The target is a UPF0033 domain-containing protein from Aquificota.

Target sequence: MGRVIRLDVRDMEPPQPLVEISRRLGELEEGDRLEVLGSRPFVNLIPRLEELGFKYSIEEVEEGYLLTVER

Starting nanobody, numbered sequentially along the chain: EVQLQESGGGLVQAGGSLRLSCAASGSTSRILLMGWYRQAPGKQREVVAVITSAGYADYVDSVKGRFTISRDNAKNTVYLQMNSLKPEDTAVYYCNVIYYGRYNKEEWGKGTLVTVSS

Folding the sequences together gives this model.
Amino acid sequence: MGRVIRLDVRDMEPPQPLVEISRRLGELEEGDRLEVLGSRPFVNLIPRLEELGFKYSIEEVEEGYLLTVER
Amino acid sequence: EVQLQESGGGLVQAGGSLRLSCAASGSTSRILLMGWYRQAPGKQREVVAVITSAGYADYVDSVKGRFTISRDNAKNTVYLQMNSLKPEDTAVYYCNVIYYGRYNKEEWGKGTLVTVSS
């Protein structure tokens, strides 16, 4: 059983959201899950997540977009 | 582990240009993000520009249109082209890498001084 790491980047100015998401991705261990709430649909991250073999989903939610990443 | 080597800093007049380089060596296959930060005297270190291995770049608003980050993936090197420099750009510039790993997840260069005189 791993940790769930939650991050809200909606109030951050560029490029801080990408920095913070990248830091949390670097901390992710097997079994951990990262949940990121943002204002935009995270499309610029997808090629790198796929290249590194992360599992992910993106959902539109009432507060914005929810990115979920697992190792 | 990842080691970083910066170069390209110096003294330049306002309106001028400089190009910074940062070469990453070691265990570079897991790099998530590379970027440049700066720290002016008496201020906190701030992010300037970042770039993913896929080439997506993003910038702090104060440098948009003047600075360009780029990377050479074959050399694991990032560049910061700084144009239309202003005295407020004076700072020590630090290269940074964030990578996916068990032990070392973020590394910093030793910094390179950029001084912009009027």
């Amino acid at each position: 059983m791993g940790r769930v790491i939650r991050l809200d980047v909606r109030d951050m100015e560029p490029p801080q959201p990408l920095v913070e998401i990248s830091r949390r991705l670097g901390e992710l261990e097997e079994g951990d899950r990262l949940e990121v709430l943002g204002s935009r649909p995270f499309v610029n991250l997808i090629p790198r997540l796929e290249e590194l073999g992360f599992k992910y989903s993106i959902e539109e939610v009432e507060e914005g977009y929810l990115l979920t990443v697992e190792r | 582990e990842v080691q970083l080597q910066e170069s390209g800093g110096g003294l330049v007049q306002a309106g001028g240009s400089l190009r910074l380089s940062c070469a990453a060596s070691g265990s570079t296959s897991r790099i998530l993000l590379m970027g440049w930060y700066r720290q002016a005297p008496g201020k906190q270190r701030e992010v300037v520009a970042v770039i993913t291995s896929a080439g997506y770049a993003d910038y702090v608003d104060s440098v948009k249109g003047r600075f360009t980050i780029s990377r050479d993936n074959a050399k694991n090197t990032v560049y910061l082209q700084m144009n239309s420099l202003k005295p407020e750009d004076t700072a020590v510039y630090y290269c940074n890498v964030i990578y996916y790993g068990r032990y070392n997840k973020e590394e910093w260069g030793k910094g390179t001084l950029v001084t912009v005189s009027s």

All structures and effects described here came from prediction and may not match real binding.

Trial 1 swapped K to D at position 105 and E to D at position 106, both in the binder's CDR3. The modelled interface deteriorated. K105 had rested against the target's G26, and E106 had formed a salt bridge with its R23. D105 only grazed R23, while D106 made no lasting contact. Aspartate keeps glutamate's charge but is a carbon shorter, so lost reach was a plausible cause, though neither swap was tested alone.

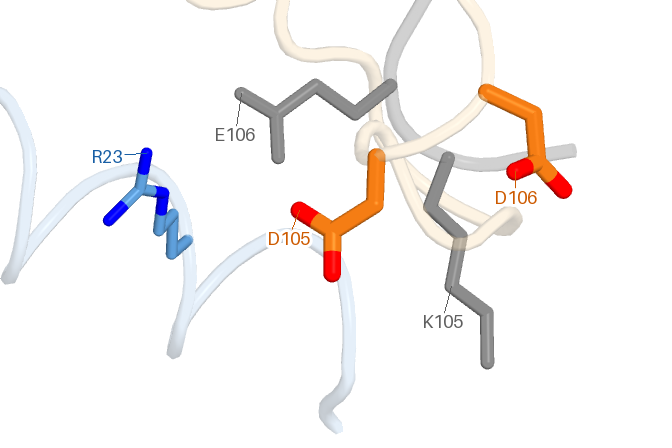
K to D at position 105 and E to D at position 106 near the target's R23, with old side chains gray, new ones orange and target residues blue. These views use one predicted model apiece and draw its polar contacts as dashes; only those that persist from model to model count as bonds in the text.

Trial 2 swapped L to M at position 32 and L to I at position 33 in CDR1, and Y to F at position 100 in CDR3. This was predicted to weaken binding. M32 kept leucine's contacts with the target's L25 and L52, but I33 held only the target's S22, giving up L18 and V19. F100, lacking a hydroxyl, lost the hydrogen bond to the target's R71 and lay against L25, G26, L52 and F54. Either loss could have mattered.

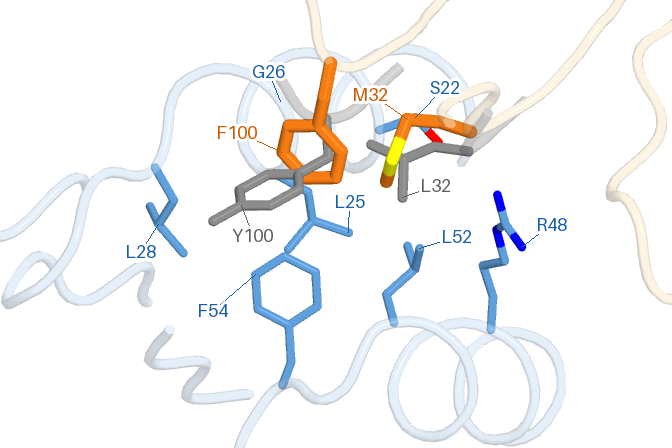
L to M at position 32 and Y to F at position 100, with target residues including L25, G26, L52 and F54.

Trial 3 swapped D to S at position 58 in CDR2, which left the expected affinity essentially unchanged. Both side chains sat against the target's P15, suggesting that this contact did not need a negative charge.

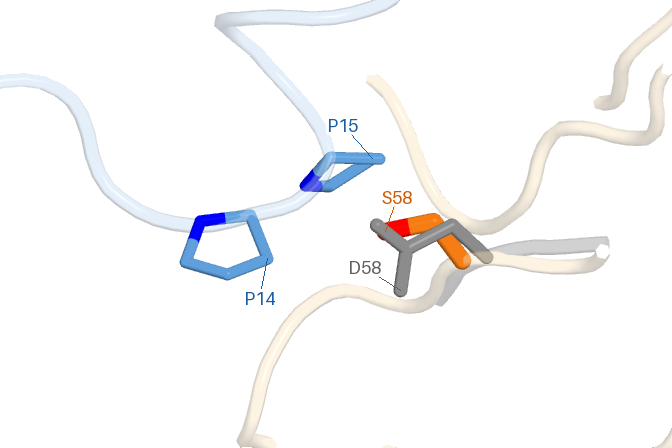
D to S at position 58 beside the target's P14 and P15.

Trial 4 swapped L to M at position 33 and S to T at position 53 in CDR2. The result was expected to be a weaker binder. M33 still met the target's L18, V19 and S22, and T53 kept the hydrogen bond to its R48. Elsewhere, the binder's Y100 gained a hydrogen bond to the backbone of the target's L28, while the binder's R30 came near the target's similarly charged R71. These contacts offered no clear explanation.

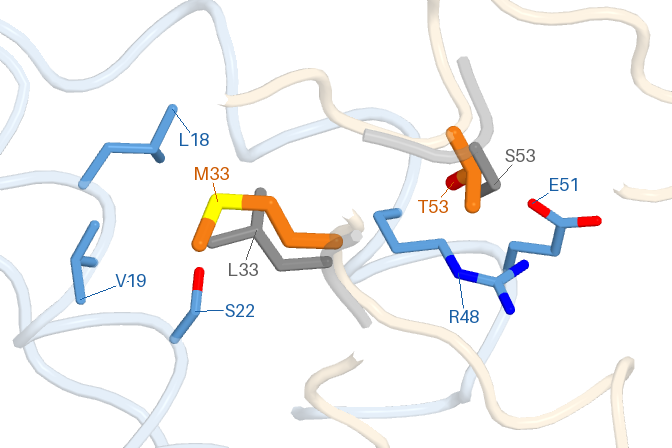
L to M at position 33 and S to T at position 53, with target residues including L18, V19, S22 and R48.

Trial 5 swapped L to I at position 32 and Y to L at position 100. The modelled interface improved, and this became the best design so far. I32 kept the target's L25 and exchanged L52 for S22. L100 gave up the hydrogen bond to the target's R71 but stayed against R71 and F54 and added G26. Compact hydrophobic side chains may have fitted this helix and its neighboring loops more closely, though the credit belonged to the pair. The gain came even with the binder's R30 close to R71.

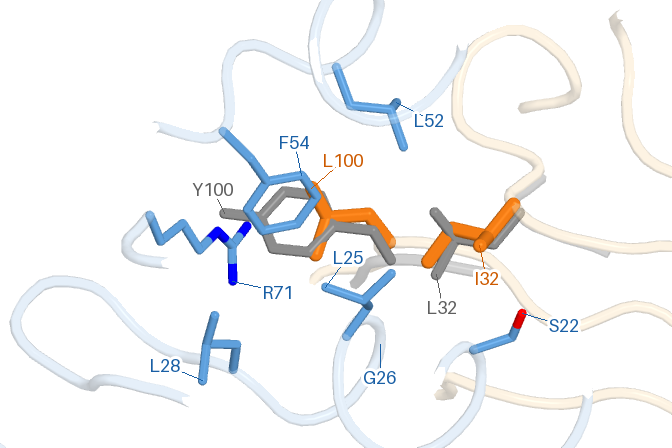
L to I at position 32 and Y to L at position 100, with target residues including S22, L25, G26, F54 and R71.

Trial 6 swapped S to R at position 29 in CDR1 and Y to S at position 59 in CDR2. Predicted binding was about that of the best design so far, and the swaps were not kept. Position 29 bonded to the target's R48 through its backbone, which arginine could do equally well. Position 59 only brushed the target's P14 and P15 in either form. A contact between the binder's T52 and the target's L18 appeared without evident benefit.

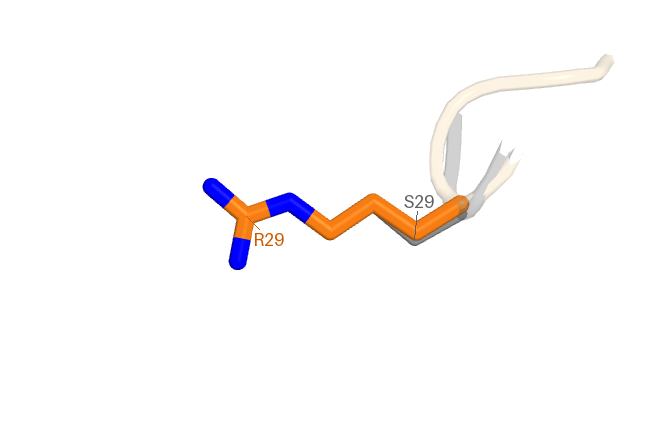
S to R at position 29, with no target residue near enough to draw.

Trial 7 swapped T to I at position 28 in CDR1. The modelled interface neither improved nor deteriorated appreciably. Neither residue stayed in touch with the target, so the added hydrophobic surface apparently had nothing to cover.

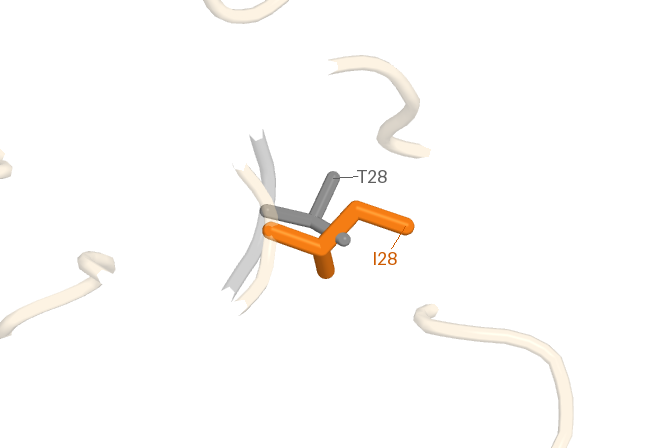
T to I at position 28, with no target residue within drawing range.

Trial 8 swapped D to F at position 58, which was expected to reduce affinity. The ring kept the target's P15 and reached L18, but the binder's Y56 lost its own contact with L18, and its S53 lost the hydrogen bond to the target's R48. A bulky residue here probably displaced its CDR2 neighbors. Moving the binder's D61 away from the target's similarly charged E13 did not compensate.

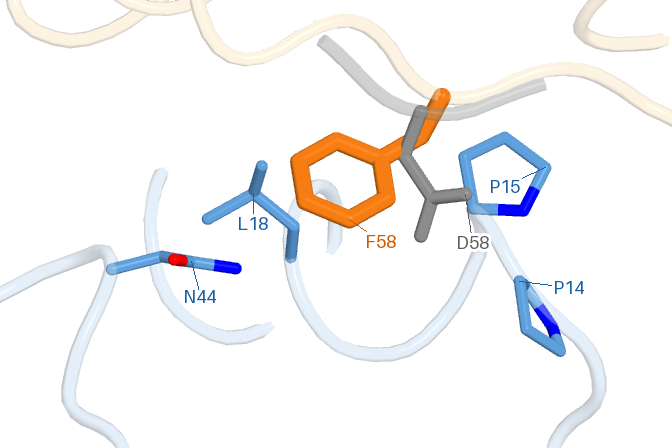
D to F at position 58 with the target's P14, P15, L18 and N44.

Trial 9 swapped D to N at position 58 and L to W at position 100. Binding was predicted to weaken sharply. N58 lay against the target's P15 as aspartate had. W100 kept the target's G26 and R71 and bonded to the backbone of L28, but lost F54. The large indole may have been unable to settle where leucine had, although a cost from N58 could not be excluded.

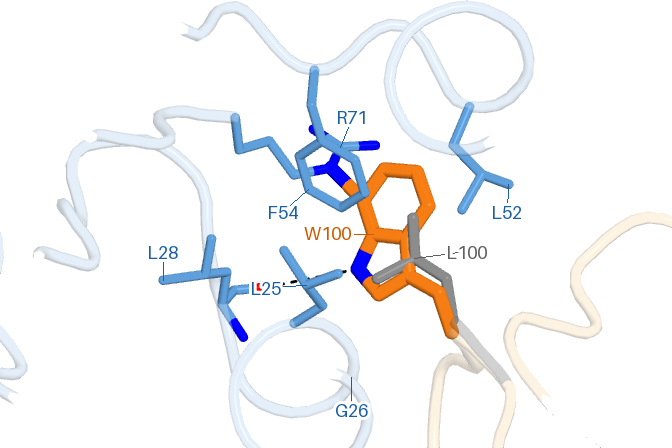
L to W at position 100, with target residues including G26, L28, F54 and R71.

Trial 10 swapped L to M at position 33, D to F at position 58 and L to Y at position 100. This was expected to be a much weaker binder. The model could not place it reliably on the target, so no new contacts could be read. The swaps disturbed positions that had covered the target's P15, L18, V19 and F54, and only F58 had already proved costly alone.

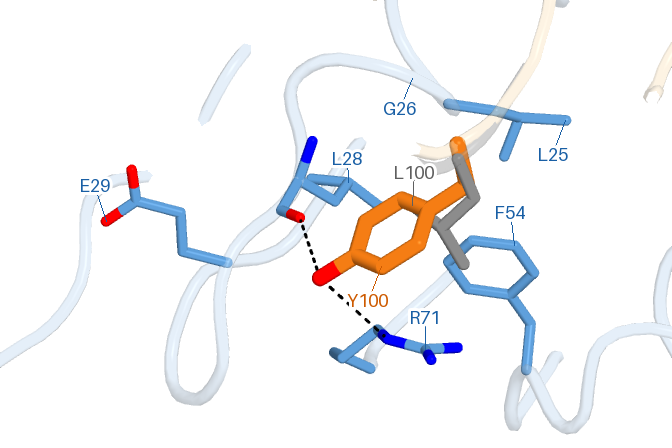
L to Y at position 100, with target residues including G26, F54 and R71.

Trial 11 swapped S to T at position 29, R to Q at position 30 and Y to F at position 59. Expected affinity held roughly level, and none was carried forward. T29 lost the backbone hydrogen bond to the target's R48, while Q30 removed the charge clash with R71 but loosened the contact with L52. Both merely skimmed R48 and L52, and F59 stayed peripheral to the target's P14 and P15. Gains and losses may have cancelled, or all may have been small.

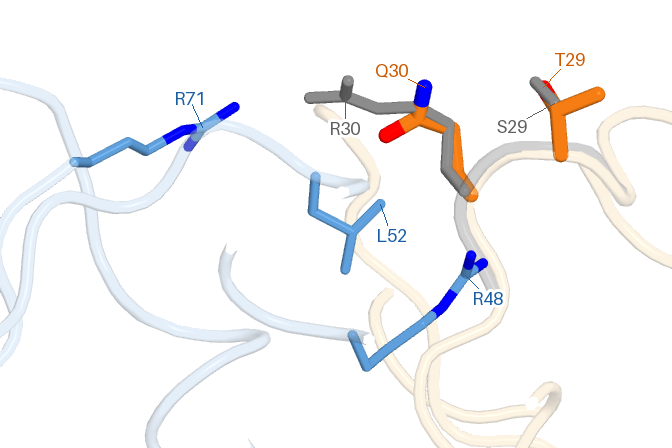
S to T at position 29 and R to Q at position 30 near the target's R48, L52 and R71.

Trial 12 swapped V to L at position 50 in CDR2, and the modelled interface deteriorated severely. L50 kept valine's contacts with the target's P15 and L18 and extended to V19, which the binder's L33 then lost. So large an effect from one extra carbon suggested a tightly filled space, where a longer side chain crowded its neighbor.

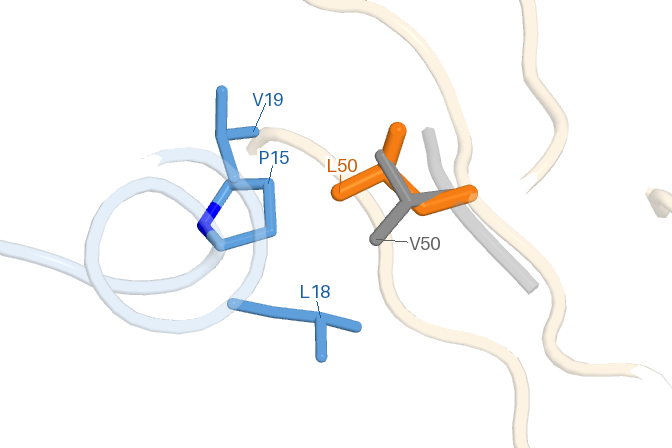
V to L at position 50 with the target's P15, L18 and V19.

Trial 13 swapped S to G at position 29, I to K at position 32 and Y to D at position 56 in CDR2. Together they were expected to reduce affinity greatly. No dependable bound arrangement emerged. I32 had lain against the target's S22 and L25, while Y56 had covered L18 and hydrogen-bonded to N44. Placing charges against these leucines was a likely cause, and glycine may also have loosened CDR1.

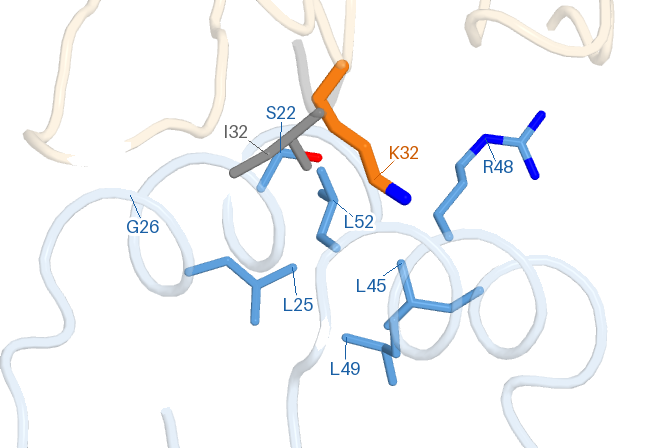
I to K at position 32, with target residues including S22, L25, R48 and L52.

Trial 14 swapped Y to K at position 59. Predicted binding scarcely moved, so tyrosine stayed. Lysine was just as marginal to the target's P14 and P15, and the binder's T52 again picked up the target's L18. Position 59 appeared to lie too far toward the rim for its chemistry to matter much.

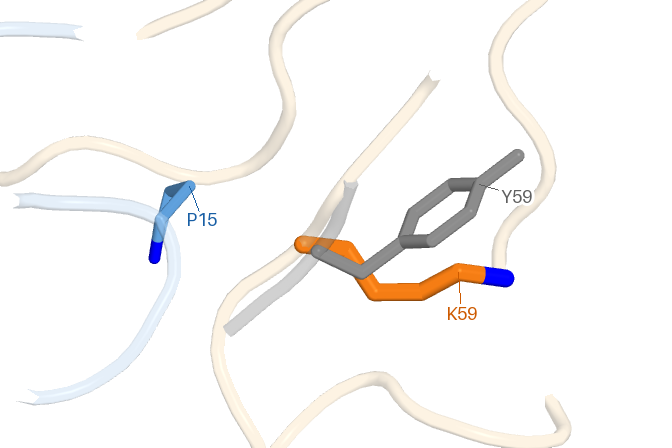
Y to K at position 59 near the target's P15.

Trial 15 swapped K to N at position 105. It was predicted to strengthen binding and became the best design so far. N105 kept lysine's contact with the target's G26 and added a hydrogen bond to that residue's backbone. A neutral amide can donate to carbonyls exposed near the end of a helix, which aspartate, tried in trial 1, normally cannot. This apparently outweighed the loss of the bond between the binder's S53 and the target's R48.

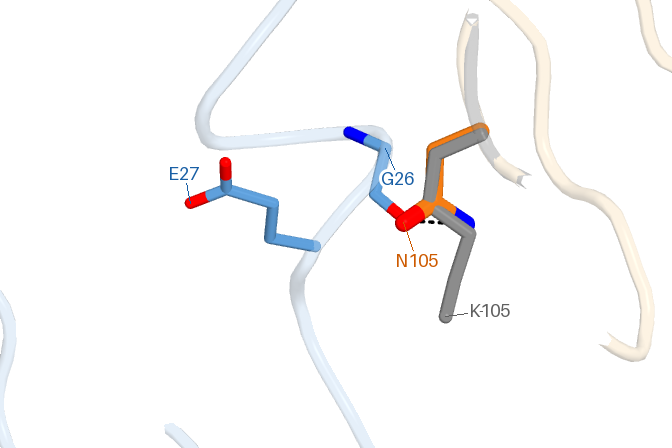
K to N at position 105 beside the target's G26 and E27.

Trial 16 swapped M to T at position 34 in CDR1, S to P at position 53 and D to S at position 58. The combination was expected to enhance affinity, and all were kept. S53 had by then only grazed the target's R48 and E51, whereas P53 rested against R48 and may also have stiffened CDR2. Position 34 made no sustained target contact before or after, and S58 remained on the target's P15. Proline was a plausible contributor, since S58 alone had been neutral in the starting design, but an indirect effect of T34 remained possible.

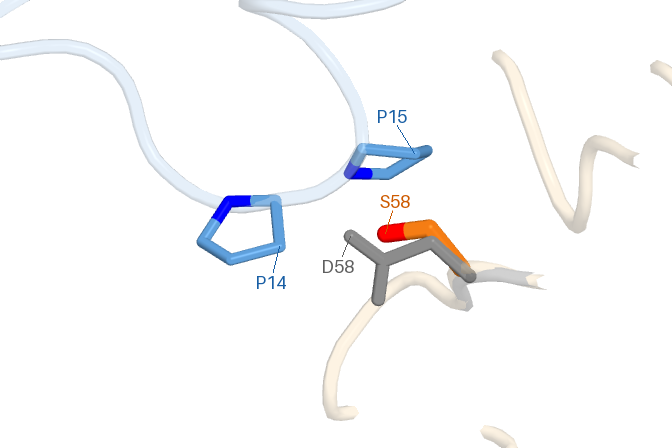
D to S at position 58 next to the target's P14 and P15.

The best design overall combined I32, T34, P53, S58, L100 and N105. Its interface was modelled with confidence, and it was expected to be a much stronger binder than the starting nanobody.

Final sequence: EVQLQESGGGLVQAGGSLRLSCAASGSTSRIILTGWYRQAPGKQREVVAVITPAGYASYVDSVKGRFTISRDNAKNTVYLQMNSLKPEDTAVYYCNVIYLGRYNNEEWGKGTLVTVSS

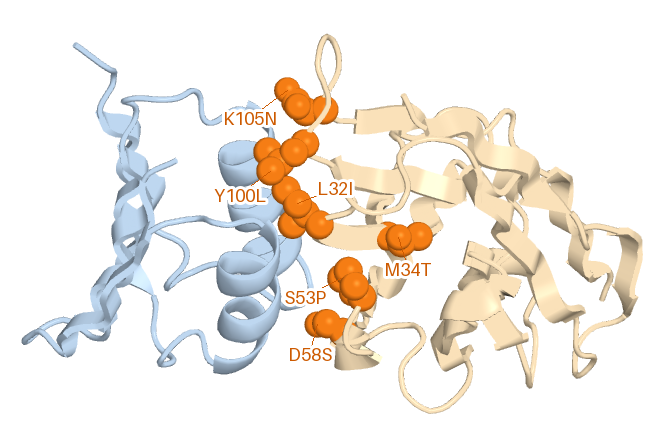
The whole final complex, with the target pale blue, the binder pale orange and side chains that differ from the start as orange spheres.

Against this target, the predictions favored closely fitted hydrophobic side chains along the stretch from P15 to G26. On the binder, that meant V50 against P15 and L18, L33 against L18, V19 and S22, I32 against S22 and L25, and L100 against G26, F54 and R71. The binder's Y56 covered the target's L18 and N44, and a small residue suited position 58 beside P15. Framework V47 and CDR3 I98 completed this surface but were never varied.

Around it, the favored design placed a neutral hydrogen-bond donor at position 105 for the backbone of the target's G26, and both E106 and framework Y37 against its R23. The target's R48 was met by the binder's P53 and the CDR1 backbone. Binder positions 28, 29, 30 and 59 tolerated the swaps tried.

The clearest things to avoid were extra length at position 50 and an aromatic ring at position 58. With less certainty, because the swaps came in groups, the predictions also disfavored replacing L33, shortening E106, tryptophan at position 100 and charges at positions 32 and 56. A new contact was a poor guide to predicted affinity when it came at a neighbor's expense.